An arginine stands out from a helix rich in alanine and leucine on this target, a helix-hairpin-helix domain-containing protein from Herbaspirillum. Its long, charged side chain has small, nonpolar neighbours, and a loop bearing cysteines follows the helix. All structures and binding effects described here were computed, and none was measured.

Target sequence: MQTTRFSPAEHAQLRMLPGVGEGLVRRLERCGIASLAELARLDTVALTARLALANCSHCWETSPKARRLAEAVIGLAQRHAAAI

Starting nanobody (VHH): EVQLVESGGGLVQPGGSLRLSCAASGVTGPIKLMGWFRQAPGKGREFVATHINFNGADRTNYADSVKGRFTISRDNAGNSVYLQMNSLRAEDTAVYYCLFIIQSSSGVLRFDDYWGQGTQVTVSS

In silico complex, binder last:
Amino acid sequence: MQTTRFSPAEHAQLRMLPGVGEGLVRRLERCGIASLAELARLDTVALTARLALANCSHCWETSPKARRLAEAVIGLAQRHAAAI
Amino acid sequence: EVQLVESGGGLVQPGGSLRLSCAASGVTGPIKLMGWFRQAPGKGREFVATHINFNGADRTNYADSVKGRFTISRDNAGNSVYLQMNSLRAEDTAVYYCLFIIQSSSGVLRFDDYWGQGTQVTVSS
Repeated sequence: MQTTRFSPAEHAQLRMLPGVGEGLVRRLERCGIASLAELARLDTVALTARLALANCSHCWETSPKARRLAEAVIGLAQRHAAAI
Repeated sequence: EVQLVESGGGLVQPGGSLRLSCAASGVTGPIKLMGWFRQAPGKGREFVATHINFNGADRTNYADSVKGRFTISRDNAGNSVYLQMNSLRAEDTAVYYCLFIIQSSSGVLRFDDYWGQGTQVTVSS
């Protein structure tokens, strides 16, 4: 059995974003996103749909907060990819 | 190769009804999410409805603006998703896109997102 997680460095970078806690990072992992490279390829609408897969207790698809968080994590990932 | 085809759009009067269909072909893994999104002229794409069948948690969710008027459903085989749209309003005018999130054959936690080409819904008197 294998689990997929962000590396410790990637996890730390995500957690520096306002509003990004351990819960959001775990939700990303549960929906199959466990690297900044993967995250950089998603658009905001697709990411909010992905986050709904992991737990349906919140209306992630309609939440302005979720949209802003999705934009923030994707932006971080894209900047990280560009910093080669 | 996975392909999605939407159908069922058209021109309808306010208060009318339409039923959208989205059929997937070439599916090689479990379909985890089927959803409907829409984009009005000059606006970003927005959520309409989702059906999630992950870990036995069969759930639907709707945008507040369509709740009570729209119903998402799927066929028994699970490769088609539908959107029944009742009591249509002018603000429902948009291109409607279906989204399937399908588990990739390359891994248990690997998913791919597939979008349809879009179908126009116009609500006008």

Residues are numbered sequentially along each chain, not by an antibody scheme. Every replacement was made in the nanobody, and each design was compared with the parent sequence, meaning the best one up to that point. The starting nanobody could not be placed on the target with confidence.

## Design 1: CDR2 and CDR3

T50->K/I101->Y/L109->D/F111->S changed residues that had no assignable contacts yet. Predicted binding was weaker, and the placement stayed uncertain. Losing nonpolar side chains from CDR3 may have hurt, but there were no contacts to confirm this.

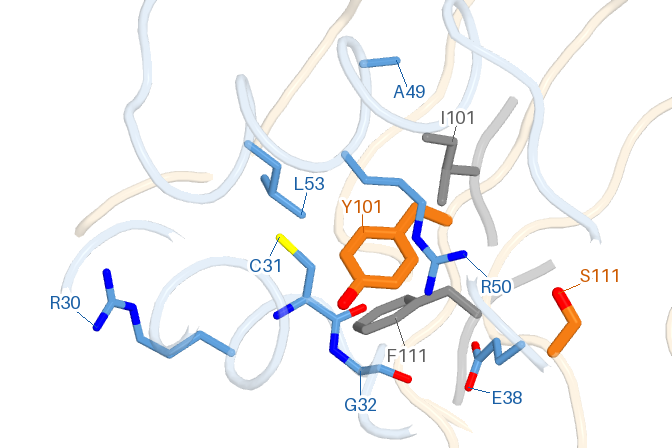
I101->Y/F111->S near target R30, C31, R50 and L53, with old side chains in gray, new ones in orange and target residues in blue. These views use one predicted model apiece and draw its polar contacts as dashes; the text goes by what most predictions agree on, which may be fewer bonds.

## Design 2: CDR1 and CDR3

K32->W/L99->W/R110->H/D113->Q added tryptophans and removed charges, again at positions without known partners. The set was expected to reduce affinity. No reliable binding mode emerged to show why.

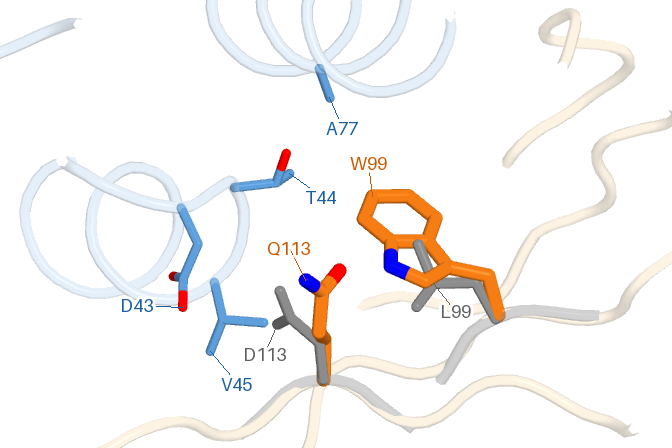
L99->W/D113->Q with target D43, T44, V45 and A77, the old binder overlaid on the new pose.

## Design 3: position 50

T50->Q lengthened a polar CDR2 residue whose contacts were undefined. On its own it weakened predicted binding. The complex remained unresolved, so the cause was unclear.

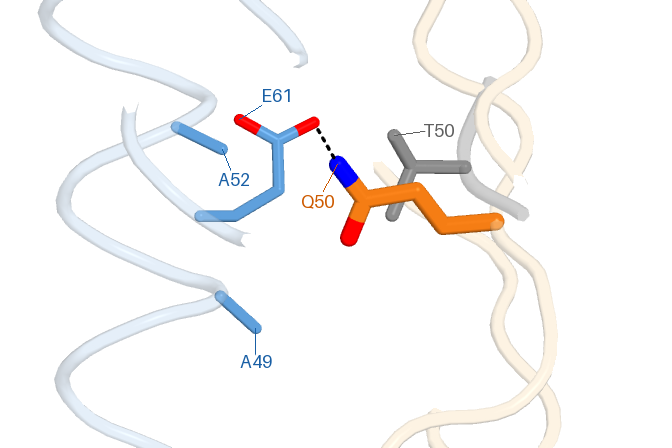
T50->Q beside target A49, A52 and E61.

## Design 4: position 33

L33->Y put a phenol ring in place of a CDR1 leucine with no established contacts. Predicted binding was stronger, and this became the parent sequence. The nanobody now had a well-defined position, with Y33 lying against target A49 and E61 and hydrogen bonding to E61. Tyrosine probably suited the spot because its ring could cover the small alanine while its hydroxyl could reach the carboxylate.

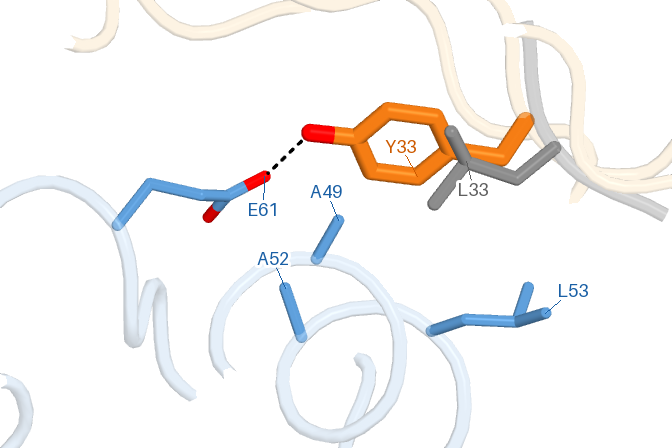
L33->Y with target A49, A52, L53 and E61.

## Design 5: positions 54, 59, 111 and 113

F54->N/R59->M/F111->H/D113->E altered both CDR2 and CDR3. F54 and R59 had rested on target C56, with R59 also bonding to its backbone. F111 had covered target C31 and L53 and made a backbone hydrogen bond to target R50, the helix arginine, with which D113 formed a salt bridge.

Predicted binding was far weaker, and the defined placement disappeared. Keeping an acid at 113 did not preserve the interface, though the lost rings or arginine could equally have been responsible.

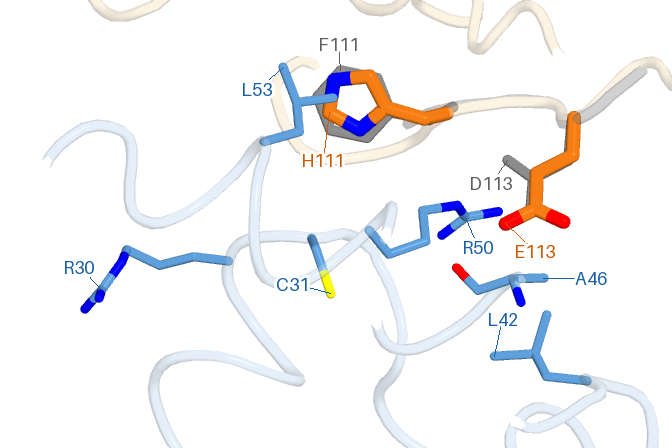
F111->H/D113->E overlaid on the parent's pose, near target C31, A46, R50 and L53.

## Design 6: positions 54, 59, 99 and 109

F54->S/R59->K/L99->I/L109->W replaced the same residues facing target C56, along with L99, which grazed target A49, and L109, which leaned on target R30. The combination was expected to reduce affinity sharply. No dependable complex was found. Thinner contact with the cysteine loop and crowding by tryptophan were both plausible causes.

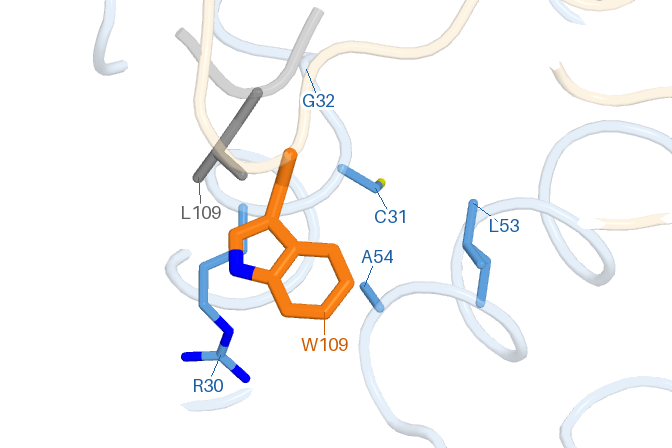
L109->W overlaid on the parent's pose, near target R30, C31 and G32.

## Design 7: four CDR3 positions

In I101->D/L109->Y/R110->Q/F111->Q, the old I101 had sat against target A49, R50 and L53. L109 had touched target R30, R110 had hydrogen bonded to target Q2, and F111 had covered target C31 and L53.

Modelled binding was much weaker, with no clear docking position. Putting an acid and an amide against a largely nonpolar patch probably cost packing and made the loop harder to bury.

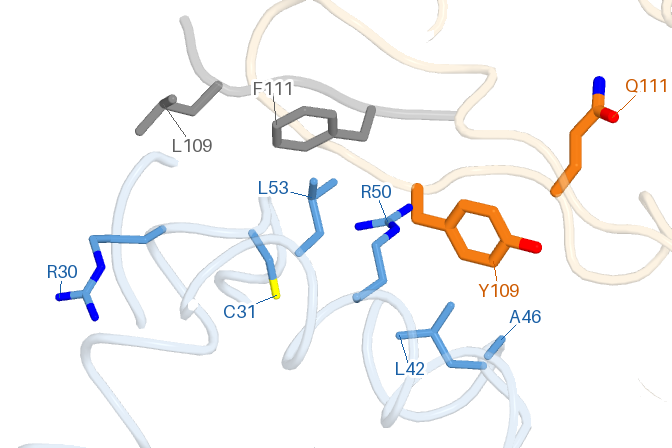
L109->Y/F111->Q overlaid on the parent's pose, near target R30, C31, R50 and L53.

## Design 8: CDR2 and position 110

T50->L/I52->V/F54->W/R110->Y changed residues that had, respectively, brushed target E61, rested on target A52, rested on target C56 and bonded to target Q2. A large loss of affinity was predicted. The placement became uncertain, leaving no way to tell which replacement did the damage.

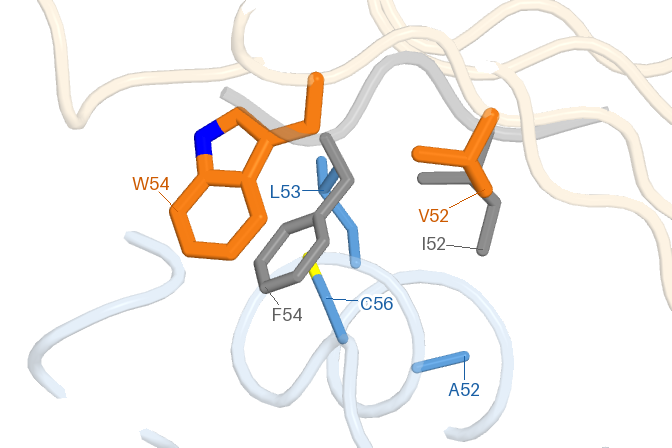
I52->V/F54->W overlaid on the parent's pose, near target A52, L53 and C56.

## Design 9: position 111

F111->L removed the ring that had covered target C31 and L53 but kept the position nonpolar. Predicted binding was weaker. L111 retained the backbone hydrogen bond to target R50 and lost the side-chain packing, suggesting that leucine was too small to fill the space in this parent sequence.

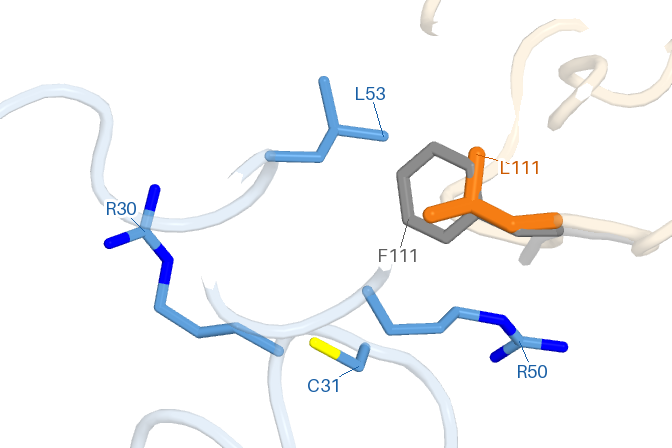
F111->L with target R30, C31, R50 and L53.

## Design 10: position 54

F54->R exchanged the ring on target C56 for a flexible, charged chain. Predicted binding was essentially unchanged, and the parent sequence was kept. R54 only skimmed target L53, A54 and C56, so the phenylalanine's contact had probably contributed little.

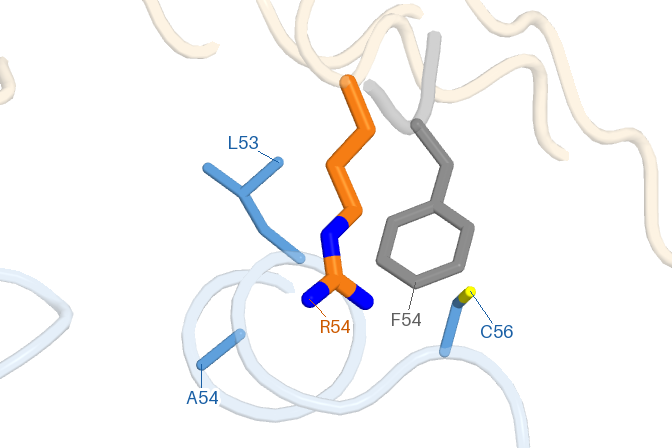
F54->R beside target L53, A54 and C56.

## Design 11: position 113

D113->W replaced the aspartate paired with target R50. This single replacement was expected to reduce affinity greatly, and the nanobody no longer settled in a reliable position. Tryptophan could not form the salt bridge, and its bulk may also have obstructed the helix.

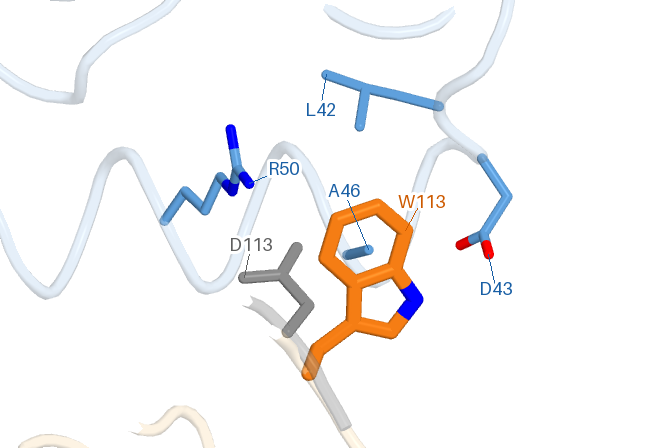
D113->W with target L42, D43, A46 and R50.

## Design 12: position 111

F111->E placed an acid where the ring had met target C31 and L53. Predicted binding was far weaker, and the model lost its defined interface. Although target R50 was close, this position seemed to need nonpolar packing more than a complementary charge.

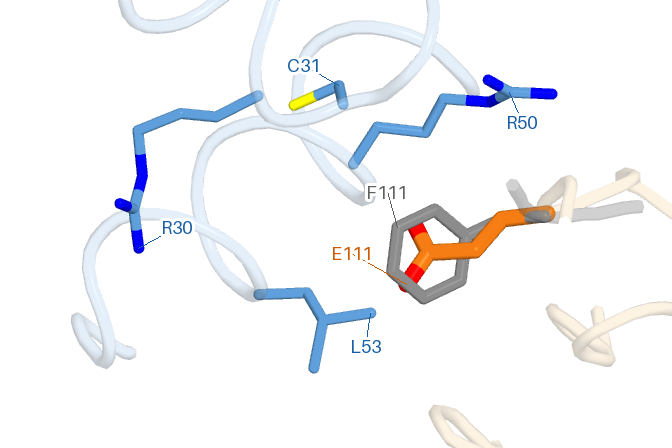
F111->E with target R30, C31, R50 and L53.

## Design 13: all three CDRs

K32->H/F54->W/A57->R/F111->L changed K32, which had lain against target L53, and A57, which had no lasting contact. It also changed the phenylalanines on target C56 and on target C31 and L53. Predicted binding was far stronger, making this the new parent sequence.

W54 now rested on target L53, H32 only grazed that leucine, and R57 had no steady partner. L111 nestled against target C31 and R50, keeping its backbone bond. Elsewhere, binder L109 reached target G32, binder W115 hydrogen bonded to target D43, and binder R45 made a backbone hydrogen bond with target R67.

These wider changes suggested a slightly reseated nanobody. F111->L had been unfavorable alone and F54->W had appeared in an unfavorable set, so the gain could be credited only to the combination.

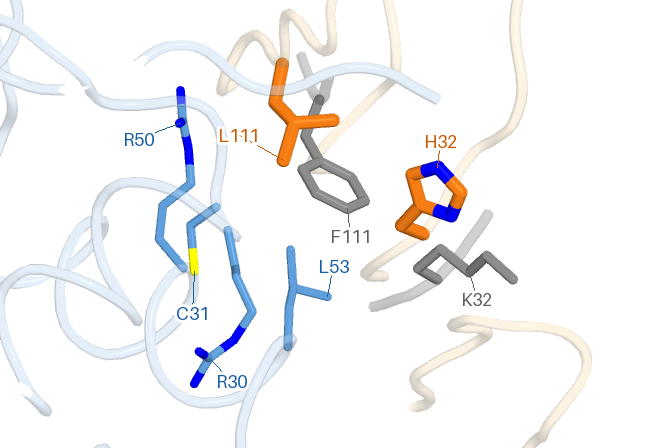
K32->H/F111->L with target R30, C31, R50 and L53.

## Design 14: CDR1 and CDR3

G29->F/S104->A/G107->K/R110->K acted mostly on residues without steady contacts, which by now included R110. Only G107 had a partner, through a main-chain hydrogen bond with target Q2. The set was expected to enhance affinity and was carried forward as the parent sequence.

K110 formed a salt bridge with target E38, K107 kept the main-chain bond, and F29 and A104 made no lasting contact. Binder F47 also gained contact with target C59, and binder L109 with target R30. The new charge pair was a plausible contributor, although it was never tested alone.

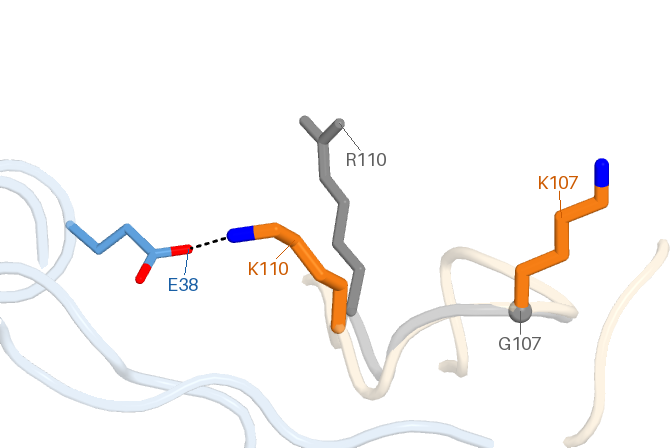
G107->K/R110->K with target E38.

## Design 15: position 113

D113->G removed the side chain that had touched target A46 and paired with target R50. Predicted binding was much weaker. G113 scarcely reached the arginine, and binder F47, I52 and R59 lost contacts with target C59 and A52. New contacts from binder H32 to target L53 and from binder N61 to target H58 did not compensate. Since glycine and tryptophan had both been costly here, the missing salt bridge was the likeliest shared cause.

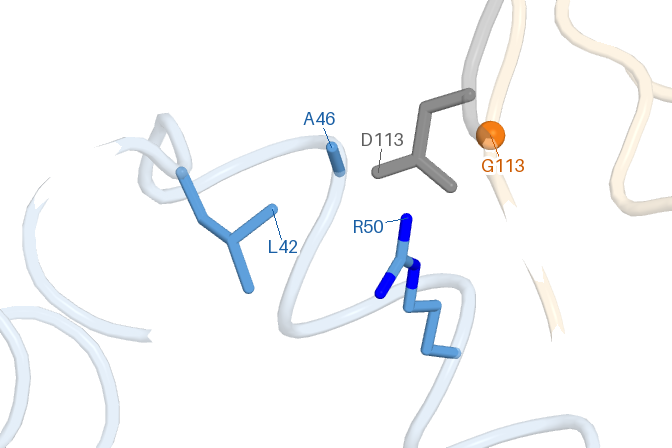
D113->G with target L42, A46 and R50.

## Design 16: position 33 and CDR3

Y33->F/L99->N/Q103->R/S105->E changed the tyrosine that covered target A49, L53 and E61 and hydrogen bonded to E61. L99 had lightly touched target A46 and A49, while Q103 and, more faintly, S105 had met target M1.

The computed affinity fell steeply, and no trustworthy placement remained. Phenylalanine lacked the hydroxyl for target E61, a likely loss, but the accompanying replacements may also have mattered.

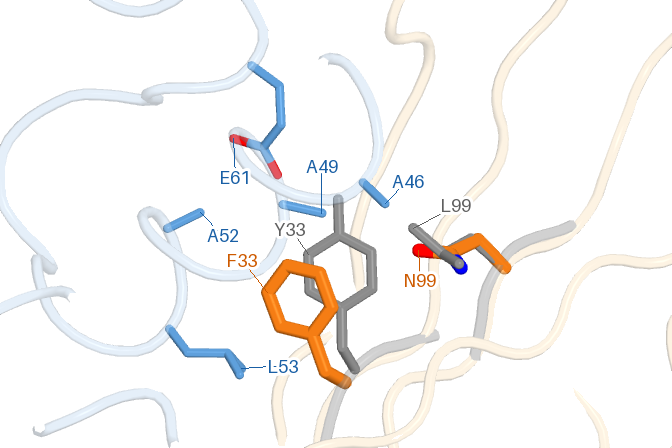
Y33->F/L99->N overlaid on the parent's pose, near target A46, A49, L53 and E61.

## Design 17: positions 33, 54, 109 and 112

Y33->H/W54->Y/L109->G/D112->S replaced that tyrosine and the tryptophan that lay on target L53 and bonded to its backbone. L109 had touched target T3, R30 and G32 and paired main chains with target Q2, while D112 had just reached target R50.

Predicted binding was far weaker, and the orientation became uncertain. The smaller rings may have missed their hydrogen bonds, and glycine probably left a gap and loosened CDR3.

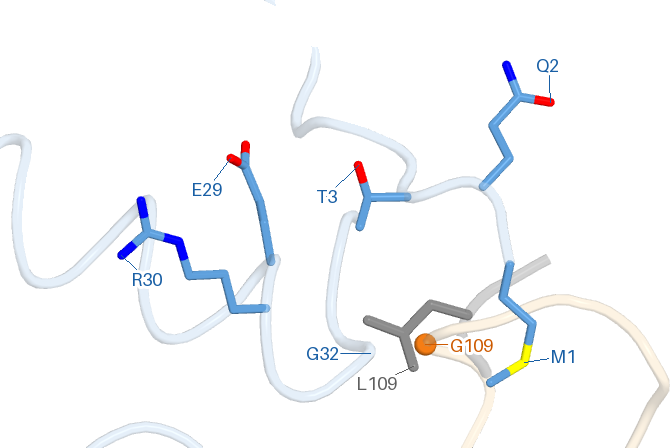
L109->G overlaid on the parent's pose, near target Q2, T3, R30 and G32.

## Design 18: positions 33, 50, 103 and 111

Y33->W/T50->L/Q103->N/L111->K changed the tyrosine and threonine facing target E61, the glutamine on target M1, and the leucine against target C31 and R50. These replacements were expected to reduce affinity substantially. The model offered no firm binding mode. Lysine beside the target's arginine may have been repelled, and tryptophan may have fitted the tyrosine's place poorly.

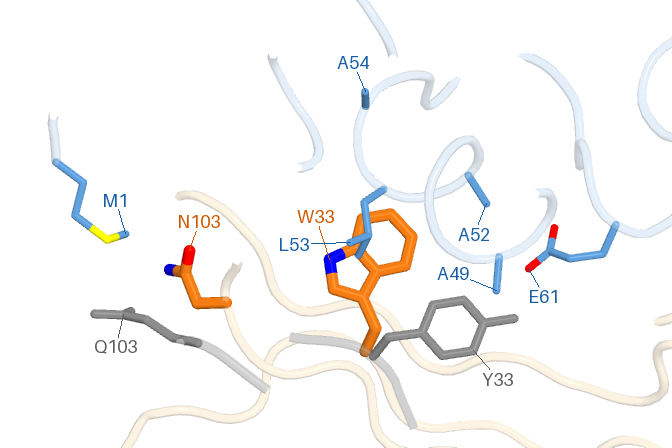
Y33->W/Q103->N overlaid on the parent's pose, near target M1, A49, L53 and E61.

## Design 19: four CDR3 positions

I101->Y/S105->L/L111->W/D113->A replaced I101, L111 and D113, which had all pressed against target R50, and S105, which had brushed target M1. Predicted binding was again far weaker, without a reliable complex. Alanine could not pair with the arginine, and the larger rings may have overcrowded the helix face.

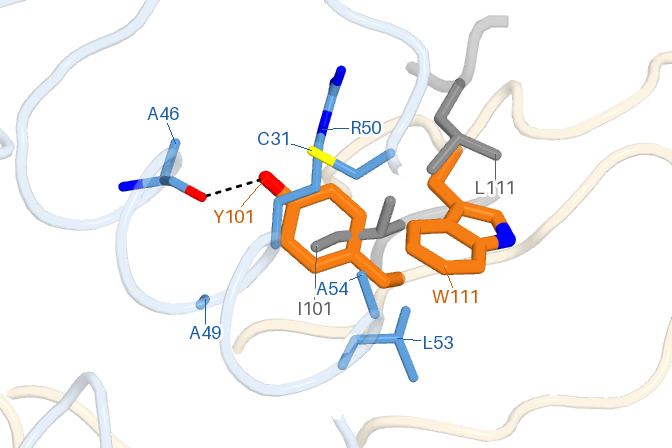
I101->Y/L111->W with target C31, A49, R50 and L53.

## What the predictions favor

Design 14 was the best overall, with a confidently modelled interface and far stronger predicted binding than the start. It carried G29->F/K32->H/L33->Y/F54->W/A57->R/S104->A/G107->K/R110->K/F111->L.

Final sequence: EVQLVESGGGLVQPGGSLRLSCAASGVTFPIHYMGWFRQAPGKGREFVATHINWNGRDRTNYADSVKGRFTISRDNAGNSVYLQMNSLRAEDTAVYYCLFIIQASSKVLKLDDYWGQGTQVTVSS

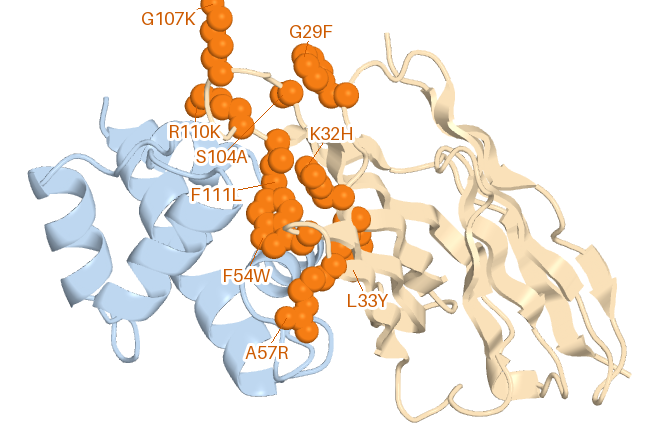
The final complex, with the target in pale blue, the binder in pale orange and side chains that differ from the start as orange spheres.

The predictions favored a binder that covered the target's helix from A46 to L53 and supplied polar partners for the charges around it. The best-supported choices, each tested by single replacements, were tyrosine at binder position 33 for target A49 and E61, aspartate at 113 for target R50, and a nonpolar residue at 111 beside target C31. Phenylalanine did better at 111 in the earlier setting, while leucine served in the final combination.

Other features were supported mainly by their modelled contacts. Binder I52, W54 and I101 gathered around target L53, and binder R59 hydrogen bonded to the backbone of target A52 and N55. Binder K107 and L109 paired main chains with target Q2, and binder K110 met target E38. The framework also took part, with F37 and W115 on target V45 and F47 on target C59, E61 and T62.

The predictions argued most clearly against removing the aspartate at binder position 113 or putting an acid at 111. Replacing binder Y33 or I101 also went with weaker predicted binding, though only in mixed sets. Binder position 54 tolerated arginine, making it a more promising place for variation than the residues around target R50.